# Nanobody mutations against an NTF2 fold immunity protein domain-containing protein

Target sequence: MNERESPIQPMEPFDAQAFTLQFATLMNEWEAAFCAAWRAHGETYIHGAEEAIMAQYREKHEAIQRRYREQYREIFVRYCTDKVRKYGGPDGPMSAGMPTQYDGLNAETPCLCVQKNKNRIEVTWDIKTAILPRKIMFIILRRQQQWRIDSYKYQFTNETTWNNGIL

Starting nanobody, numbered sequentially along the chain: EVQLVESGGGLVQAGGSLRLSCAASGFTFSGSVMGWYRQAPGKQRVVVASITSRGTGFYANSVKGRFTISRDNAKNTVYLQMNSLKPEDTAVYYCARGDPFRFDPLDSWGQGTQVTVSS

Predicted complex (target, then binder):
């Protein structure tokens, strides 16, 4: 007779595949927009401009960083665990490039979900693009009755090693 | 600061070969994925090949079987061996980092090296 909690608090069943697809989609969109804005801003640089113009350039630079930081933070808080992270995290350095971090991950991408235990789900996406084909495994943990992405790993096609990703 | 210096481009007849080099500095080259990109006049820059830190190469379908990417970690250099060249391969070729450990994309590009393939 050790039952100390209510028998169950089911919300909707948790759809780990859809959750990681939503995260990856938002992250790719954010990264592409940030990369484009950053590049367009850099193209407005005028070497030797007056200090007032350079101050405006620097202020716009910072405004872009703040805007995309806020968007990044919003996605991160909604989808990821709040653990202290040595690298990455919602306040860590932002990076952006092309192709984007989750390029090739979409609704058509083969996916395998495995619930390892009541508090852990592993979602593996098998990205088959010509460039950087790889498996991405999201590790999703339940903490305080909420499922969140804790970490991810990736394995390049034709390699056996799994690499730790940085959220 | 990241520096990427492409070289080895030139004018070559169709069916010919060319070897591009990219000298890299300012980051941990041996742990990075590297890529070769190209940009034809009036077109977007597109990736043509990538290589993992362990030496596994991947290729765009348009160059598969003709191009080979390789790296020499002791020299911090990535190479693109281009064989059976076609006029469609005419472009400026760039190297860059191209994997999940990205940094400021404006600092990732060199000047590029022109490849012109004549018929």
């Amino acid at each position: 007779m050790n039952e100390r909690e209510s028998p169950i608090q089911p919300m909707e069943p948790f759809d780990a595949q859809a959750f990681t697809l939503q995260f990856a989609t938002l992250m790719n969109e954010w990264e592409a927009a940030f990369c484009a804005a950053w590049r367009a801003h850099g193209e407005t640089y005028i070497h030797g401009a007056e200090e007032a113009i350079m101050a405006q350039y620097r202020e716009k630079h910072e405004a872009i960083q703040r805007r995309y930081r806020e968007q990044y933070r919003e996605i991160f808080v909604r989808y990821c665990t709040d653990k202290v992270r040595k690298y990455g995290g919602p306040d860590g350095p932002m990076s952006a490039g092309m192709p984007t971090q989750y390029d090739g991950l979409n609704a058509e991408t083969p996916c395998l979900c495995v619930q390892k235990n009541k508090n852990r789900i592993e979602v593996t996406w098998d990205i088959k693009t010509a460039i950087l084909p790889r498996k991405i495994m999201f590790i999703i943990l339940r903490r305080q009755q909420q499922w969140r992405i804790d970490s991810y790993k990736y394995q390049f096609t034709n390699e056996t090693t799994w690499n730790n990703g940085i959220l | 600061e990241v520096q990427l210096v492409e070289s080895g481009g030139g004018l070559v007849q169709a069916g010919g070969s060319l070897r591009l080099s990219c000298a890299a500095s300012g980051f941990t080259f041996s742990g990075s994925v590297m890529g070769w990109y190209r940009q034809a006049p009036g077109k977007q820059r597109v990736v043509v090949a990538s290589i993992t830190s362990r030496g596994t190469g991947f290729y765009a379908n348009s160059v598969k079987g003709r191009f080979t990417i390789s790296r020499d970690n002791a020299k911090n250099t990535v190479y693109l061996q281009m064989n059976s060249l076609k006029p469609e391969d005419t472009a400026v070729y760039y190297c860059a980092r191209g994997d999940p450990f990205r940094f400021d994309p404006l600092d990732s590009w060199g000047q590029g090296t022109q490849v012109t393939v004549s018929s």

All structures and effects on binding described here are computed, not measured.

## Step 1: methionine in place of Ser50, arginine in place of Pro105

The binder's Ser50 rests against target Leu132, and its Pro105 against target Cys35 and Gly97. Do these mutations enhance predicted binding?

Yes, they do, and the variant becomes the parent sequence. In a shifted pose, Met50 reaches target Pro99 as well as Leu132, Arg105 only grazes target Ser95, and binder Tyr37 settles against target Met98. The longer, nonpolar methionine may fill space better, though neither mutation is tested alone.

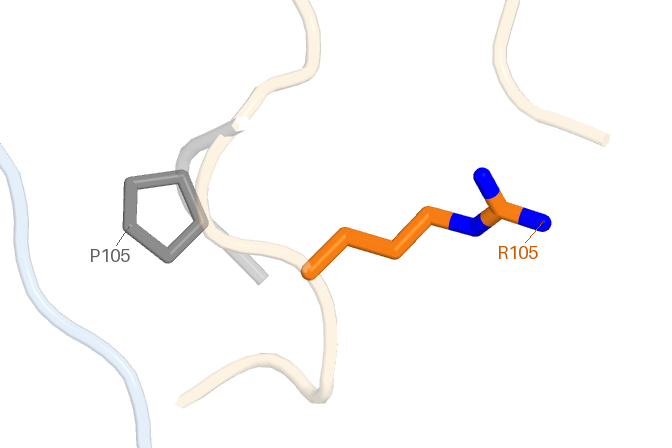
Arginine (orange) in place of Pro105 (gray, laid onto the new pose), with no target residue close enough to appear in the blue used elsewhere. Dashes in these pictures mark polar contacts in a single prediction; the text counts only contacts that most of the models share.

## Step 2: lysine in place of Thr52, leucine in place of Phe58

In CDR2, Thr52 touches target Phe156 and hydrogen-bonds to target Glu159, while Phe58 covers target Leu132, Pro133 and Thr157. Does the modelled binder become less sticky?

Yes, far less sticky. No reliable pose emerges, so the new contacts are unknown.

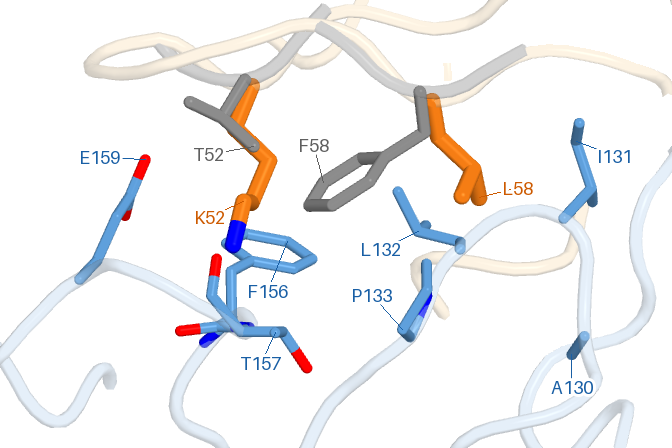
Lysine in place of Thr52 and leucine in place of Phe58, laid onto the parent pose near target Leu132, Pro133, Phe156 and Glu159.

## Step 3: lysine in place of Thr52

Now only the binder's Thr52, beside target Phe156 and Glu159, changes. Is the effect on predicted affinity positive, negative or null?

Strongly negative, again without a trustworthy pose. Although lysine could pair with glutamate, it is probably too long for the space threonine occupies.

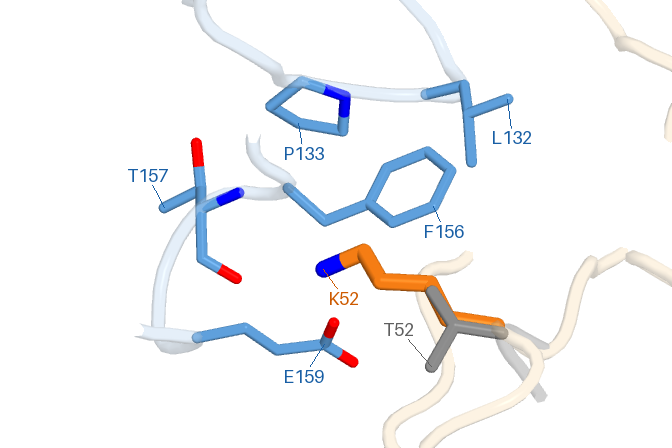
Lysine in place of Thr52, laid onto the parent pose near target Phe156 and Glu159.

## Step 4: glycine in place of Arg54, isoleucine in place of Leu106

Binder Arg54 forms a salt bridge with target Glu159 and also contacts the target's Thr161 and Asn163. Binder Leu106 meets target Phe34, Trp38, Ser95 and Ala96. Does this pair enhance computed binding?

No, it greatly reduces it. Gly54 hardly reaches Glu159, and Ile106 has no lasting partner. The pose shifts, gaining contacts with target Arg134 and Tyr154 but losing others with target Met98 and Pro99. Either mutation could be responsible.

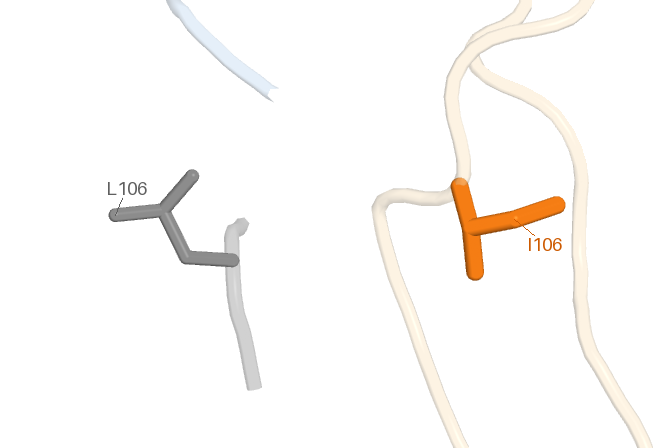
Isoleucine in place of Leu106, with the old binder laid onto the new pose and no target residue near enough to draw.

## Step 5: phenylalanine in place of Asp99

Asp99, in CDR3, makes no consistent contact with the target. Is the mutated binder predicted to be less sticky?

No, it becomes stickier, and Phe99 joins the parent sequence. Its ring lies against target Gln101, Leu132, Arg134 and Phe156, apparently covering a partly hydrophobic patch that a short, charged aspartate cannot use.

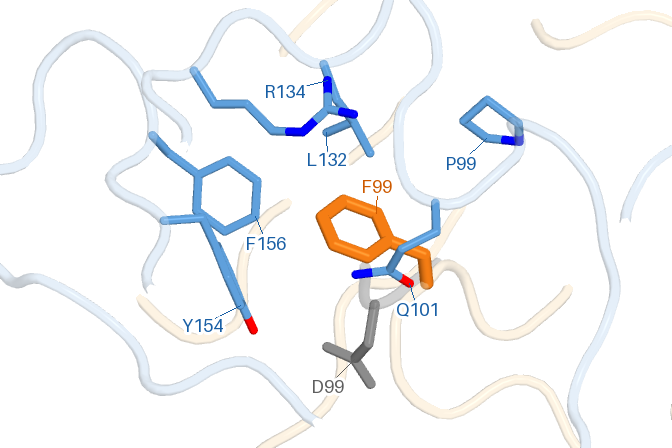
Phenylalanine in place of Asp99, among target Gln101, Leu132, Arg134 and Phe156.

## Step 6: serine in place of Met50, phenylalanine in place of Arg102

Binder Met50 touches target Pro99 and Leu132. Binder Arg102 makes a salt bridge with target Glu31 and hydrogen bonds with target Ser95 and Pro99. Is the effect on modelled affinity positive, negative or null?

Very negative. Ser50 hydrogen-bonds to the backbone of target Ile131, and Phe102 keeps only its backbone bond to Ser95. Lost nonpolar contact and lost polar bonds may both contribute.

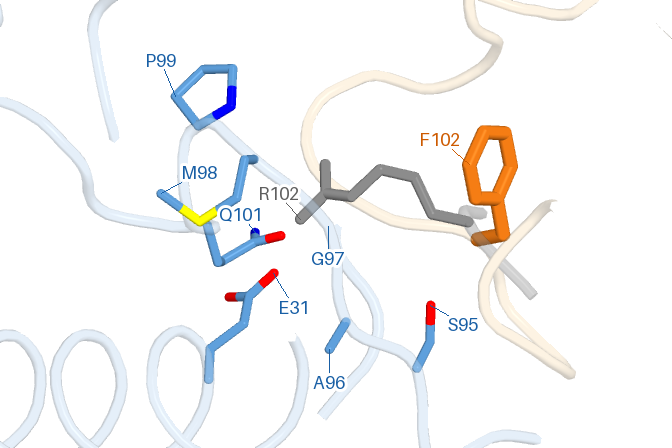
Phenylalanine in place of Arg102, near target Glu31, Ser95 and Pro99.

## Step 7: lysine in place of both Arg54 and Arg102

These binder arginines form salt bridges with target Glu159 and Glu31, respectively. Do the lysines enhance predicted binding?

No, it is about unaltered, and the parent sequence stays. Lys54 still touches target Glu159 and Thr161, while Lys102 moves to target Ile166. Neither salt bridge survives, suggesting that those exact pairings are dispensable when long, positive side chains remain.

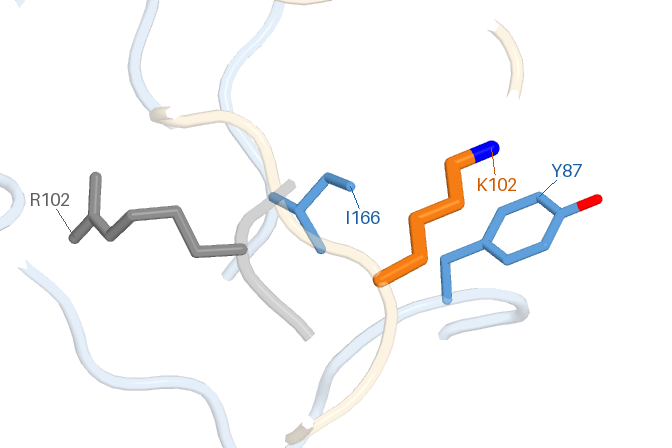
Lysine in place of Arg102 near target Tyr87 and Ile166, with the old binder laid onto the new pose.

## Step 8: arginine in place of Phe58, histidine in place of Phe99

Both binder rings touch target Leu132 and Phe156, among other residues. Is the variant expected to be less sticky?

Yes, much less. In an altered pose, Arg58 lies along target Ile131, Leu132 and Pro133 and bonds to the backbone of target Thr157, while His99 leaves the patch for target Ser95. Polar side chains seem to suit this greasy surface poorly.

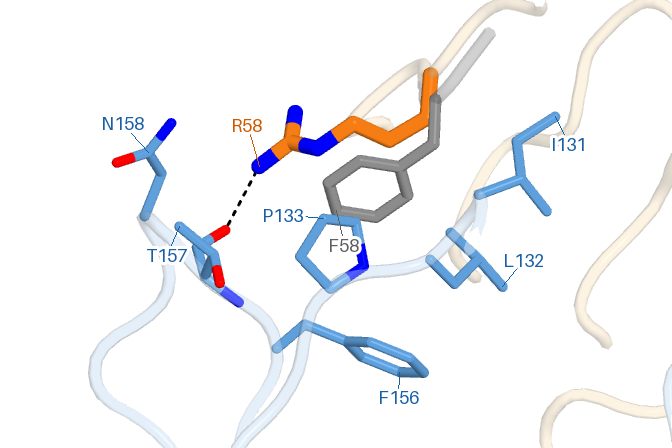
Arginine in place of Phe58, beside target Ile131, Leu132, Pro133 and Thr157.

## Step 9: valine in place of Phe58, asparagine in place of Arg102

Binder Phe58 spans target Leu132, Pro133, Phe156 and Thr157, and binder Arg102 bonds to target Glu31, Ser95 and Pro99. Is the computed effect on affinity positive, negative or null?

Sharply negative, with no dependable pose. The shorter side chains may fail to reach their partners, but their effects cannot be separated.

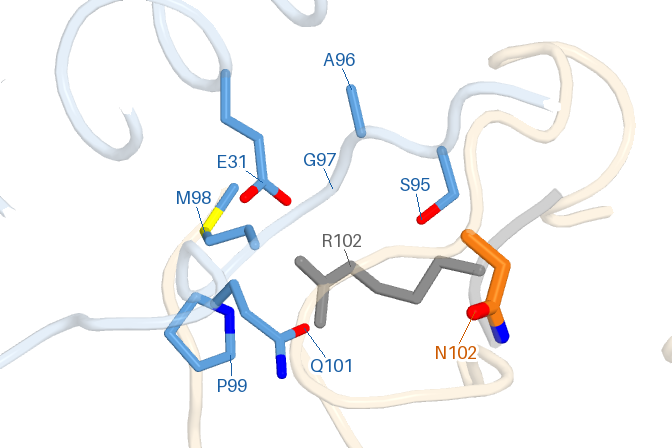
Asparagine in place of Arg102, laid onto the parent pose near target Glu31, Ser95 and Pro99.

## Step 10: asparagine in place of Thr52

Binder Thr52 sits against target Phe156 and hydrogen-bonds to target Glu159. Does another small polar residue enhance predicted binding?

No, it reduces it steeply, and the pose is uncertain. Polarity alone appears insufficient; threonine's branched shape and hydroxyl placement may both matter.

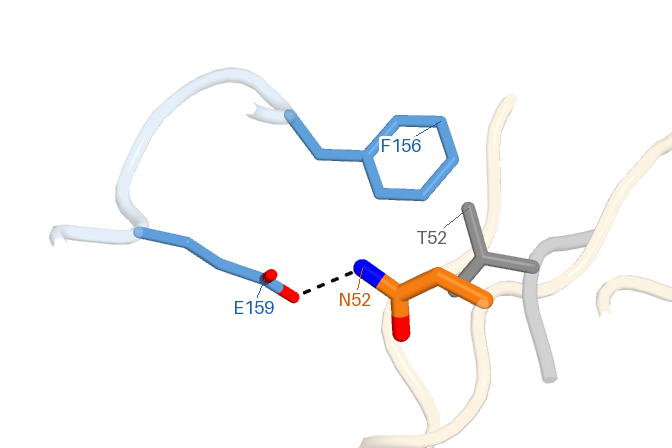
Asparagine in place of Thr52, beside target Phe156 and Glu159.

## Step 11: methionine in place of Thr52

This mutation puts a flexible, nonpolar chain where the binder's threonine meets target Phe156 and Glu159. Does the modelled binder become less sticky?

Yes, by a wide margin, and it cannot be placed with confidence. Methionine lacks the hydroxyl and probably crowds the site.

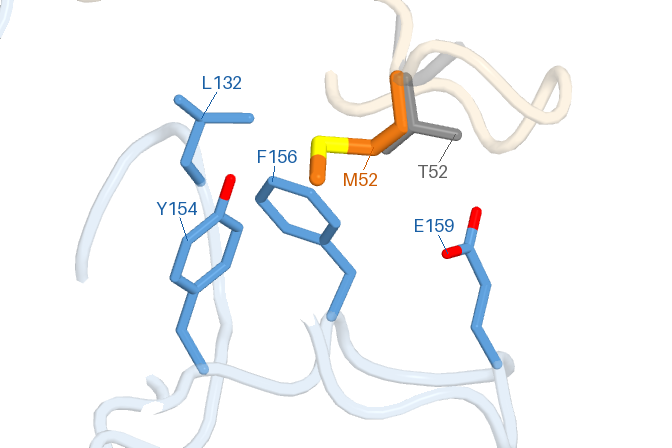
Methionine in place of Thr52, laid onto the parent pose near target Leu132, Tyr154, Phe156 and Glu159.

## Step 12: serine in place of Gly98, aspartate in place of Leu106

In CDR3, Gly98 has no regular target partner, while Leu106 leans on Trp38 and Arg39 in a target helix. Is the effect on predicted affinity positive, negative or null?

Positive, and both mutations enter the parent sequence. Their own contacts do not explain why: Ser98 still has no partner, and Asp106 only brushes target Trp38, Arg39 and Gly42. Binder Pro100, Phe101 and Arg102 gain contacts with target Ile166, Tyr87 and Ser95, respectively, so the loop may sit better overall.

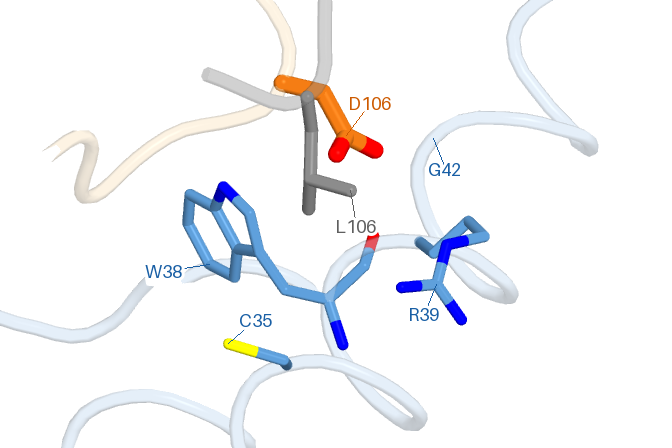
Aspartate in place of Leu106, near target Cys35, Trp38, Arg39 and Gly42.

## Step 13: aspartate in place of Thr56, leucine in place of Phe103

Binder Thr56 hydrogen-bonds to target Glu159, and binder Phe103 skims target Ala96 and Gly97. Does the variant enhance computed binding?

No, it weakens it greatly. Asp56 puts a negative charge beside Glu159, Leu103 makes no stable contact, and binder Arg54 loses target Thr161 and Asn163. Charge repulsion is a plausible cause, although Asp56 is not tested alone.

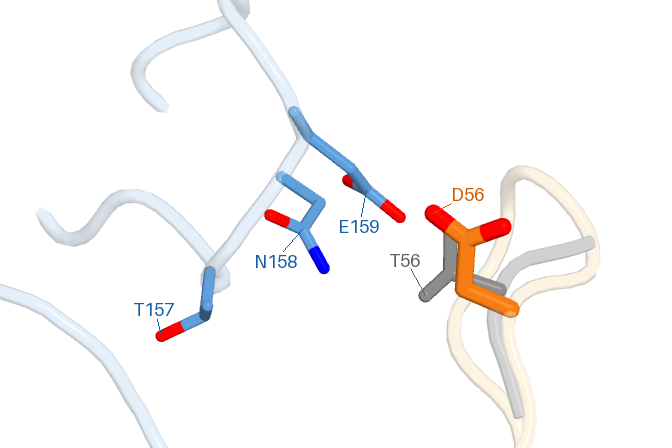
Aspartate in place of Thr56, beside target Thr157, Asn158 and Glu159.

## Step 14: phenylalanine in place of Arg102

Binder Arg102 now links target Glu31, Ser95, Pro99 and Gln101. Is the binder predicted to become less sticky?

Yes, less sticky. Phe102 merely grazes target Pro93, and neighbouring binder residues lose contacts with target Ile166, Tyr87 and Trp38. An uncharged ring cannot reproduce arginine's polar bonds, which may help position the loop.

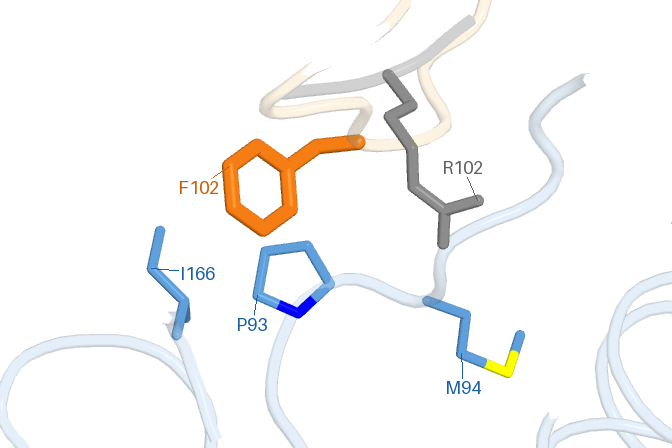
Phenylalanine in place of Arg102 near target Pro93, Met94 and Ile166, with the old binder laid onto the new pose.

## Step 15: glycine in place of Arg54, arginine in place of Asp104

Binder Arg54 contacts target Glu159, Thr161 and Asn163, while binder Asp104 shares a backbone hydrogen bond with target Ala96. Is the effect on modelled affinity positive, negative or null?

Negative. Gly54 scarcely meets Glu159, Arg104 only brushes target Ser95 and Ala96, and binder Arg45 ends up near the like-charged target Arg39. Losses at either mutated site could explain the decline.

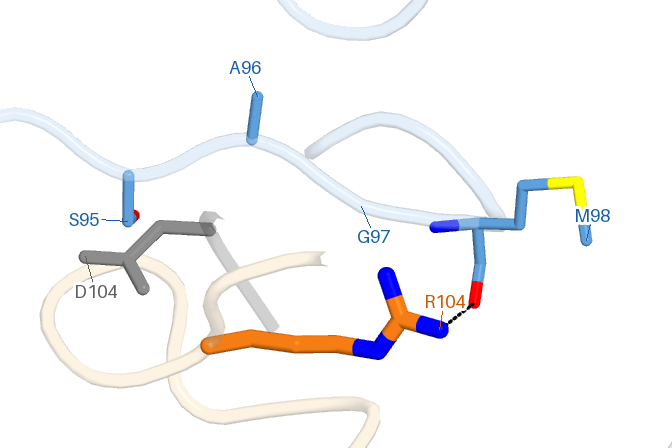
Arginine in place of Asp104 near target Ser95 through Met98, with the old binder laid onto the new pose.

## Step 16: tyrosine in place of Asp106

Binder Asp106 lightly touches target Trp38, Arg39 and Gly42. Does tyrosine enhance predicted binding?

No, it is essentially unaltered, so aspartate stays. Tyr106 rests on Trp38, while binder Arg102 loses a hydrogen bond to the backbone of target Ser95. The gain and loss may cancel.

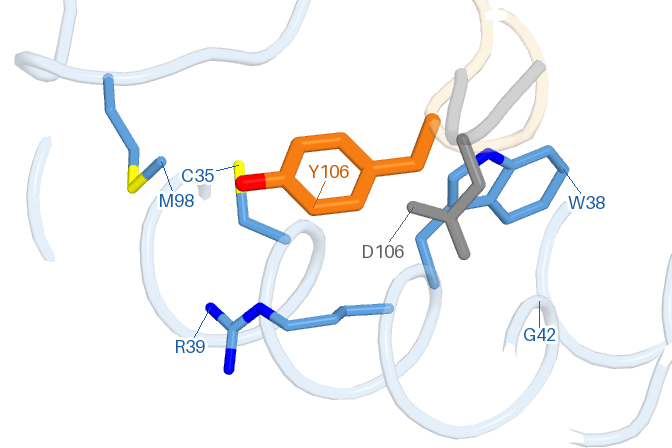
Tyrosine in place of Asp106, near target Trp38, Arg39 and Gly42.

## Step 17: isoleucine in place of Arg54, arginine in place of Asp104

In the parent sequence, Arg54 reaches target Glu159, Thr161 and Asn163, and Asp104 bonds to target Ala96. Is this variant expected to be less sticky?

Yes, far less. Ile54 retains only Glu159, Arg104 grazes target Ser95, and binder Arg102 loses its salt bridge to target Glu31 as the pose shifts. Only position 54 differs from step 15, so branched isoleucine appears to fit even less well than glycine.

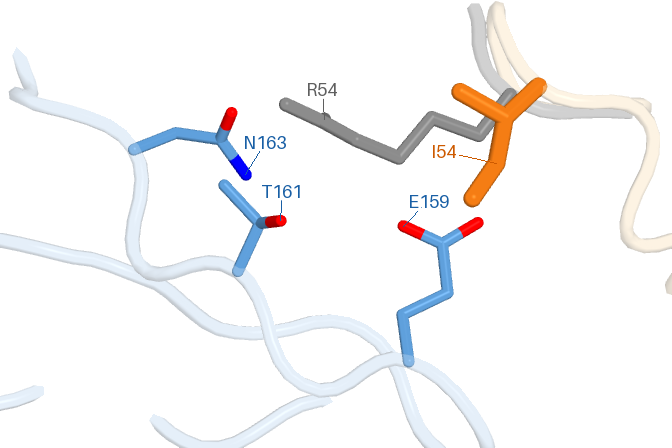
Isoleucine in place of Arg54, near target Glu159, Thr161 and Asn163.

## Step 18: methionine in place of Phe103, isoleucine in place of Asp104

Binder Phe103 skims target Ala96 and Gly97, and binder Asp104 pairs with Ala96 backbone to backbone. Is the computed effect on affinity positive, negative or null?

Roughly null, and the parent sequence is kept. Both new residues preserve those contacts, though binder Arg54 loses its bond to target Asn163. Glancing and backbone contacts probably leave some freedom in side-chain choice.

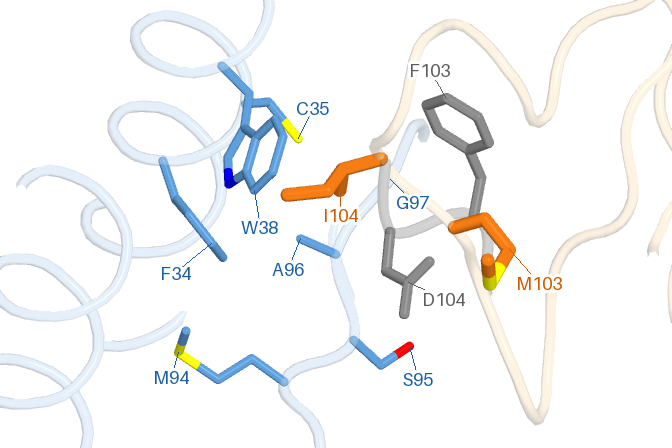
Methionine in place of Phe103 and isoleucine in place of Asp104, near target Trp38, Ser95, Ala96 and Gly97.

## The resulting design and what the target favors

The best design comes from step 12. It carries Met50, Ser98, Phe99, Arg105 and Asp106, has a confidently modelled interface, and is predicted to bind far better than the start.

Final sequence: EVQLVESGGGLVQAGGSLRLSCAASGFTFSGSVMGWYRQAPGKQRVVVAMITSRGTGFYANSVKGRFTISRDNAKNTVYLQMNSLKPEDTAVYYCARSFPFRFDRDDSWGQGTQVTVSS

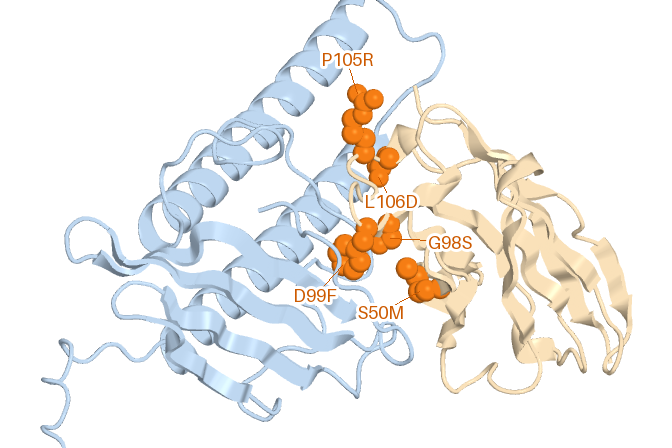
The whole final complex, with the target pale blue, the binder pale orange and side chains that differ from the start as orange spheres.

The predictions favor nonpolar cover around target Leu132 and Phe156, supplied by binder Met50, Phe58 and Phe99. The evidence is clearest for Phe99, the only one of these tested alone. Around target Glu159, they favor threonines at binder positions 52 and 56 and a long, positive side chain at 54. Binder position 102 also suits a long, positive residue, with arginine reaching target Glu31 and the loop from Ser95 to Gln101. Binder positions 103, 104 and 106 allow some variety.

The predictions argue against lysine, asparagine or methionine at binder position 52 and phenylalanine at 102. Paired mutations also suggest avoiding a negative charge at 56, glycine or isoleucine at 54, and smaller or more polar replacements for the rings at 58 and 99.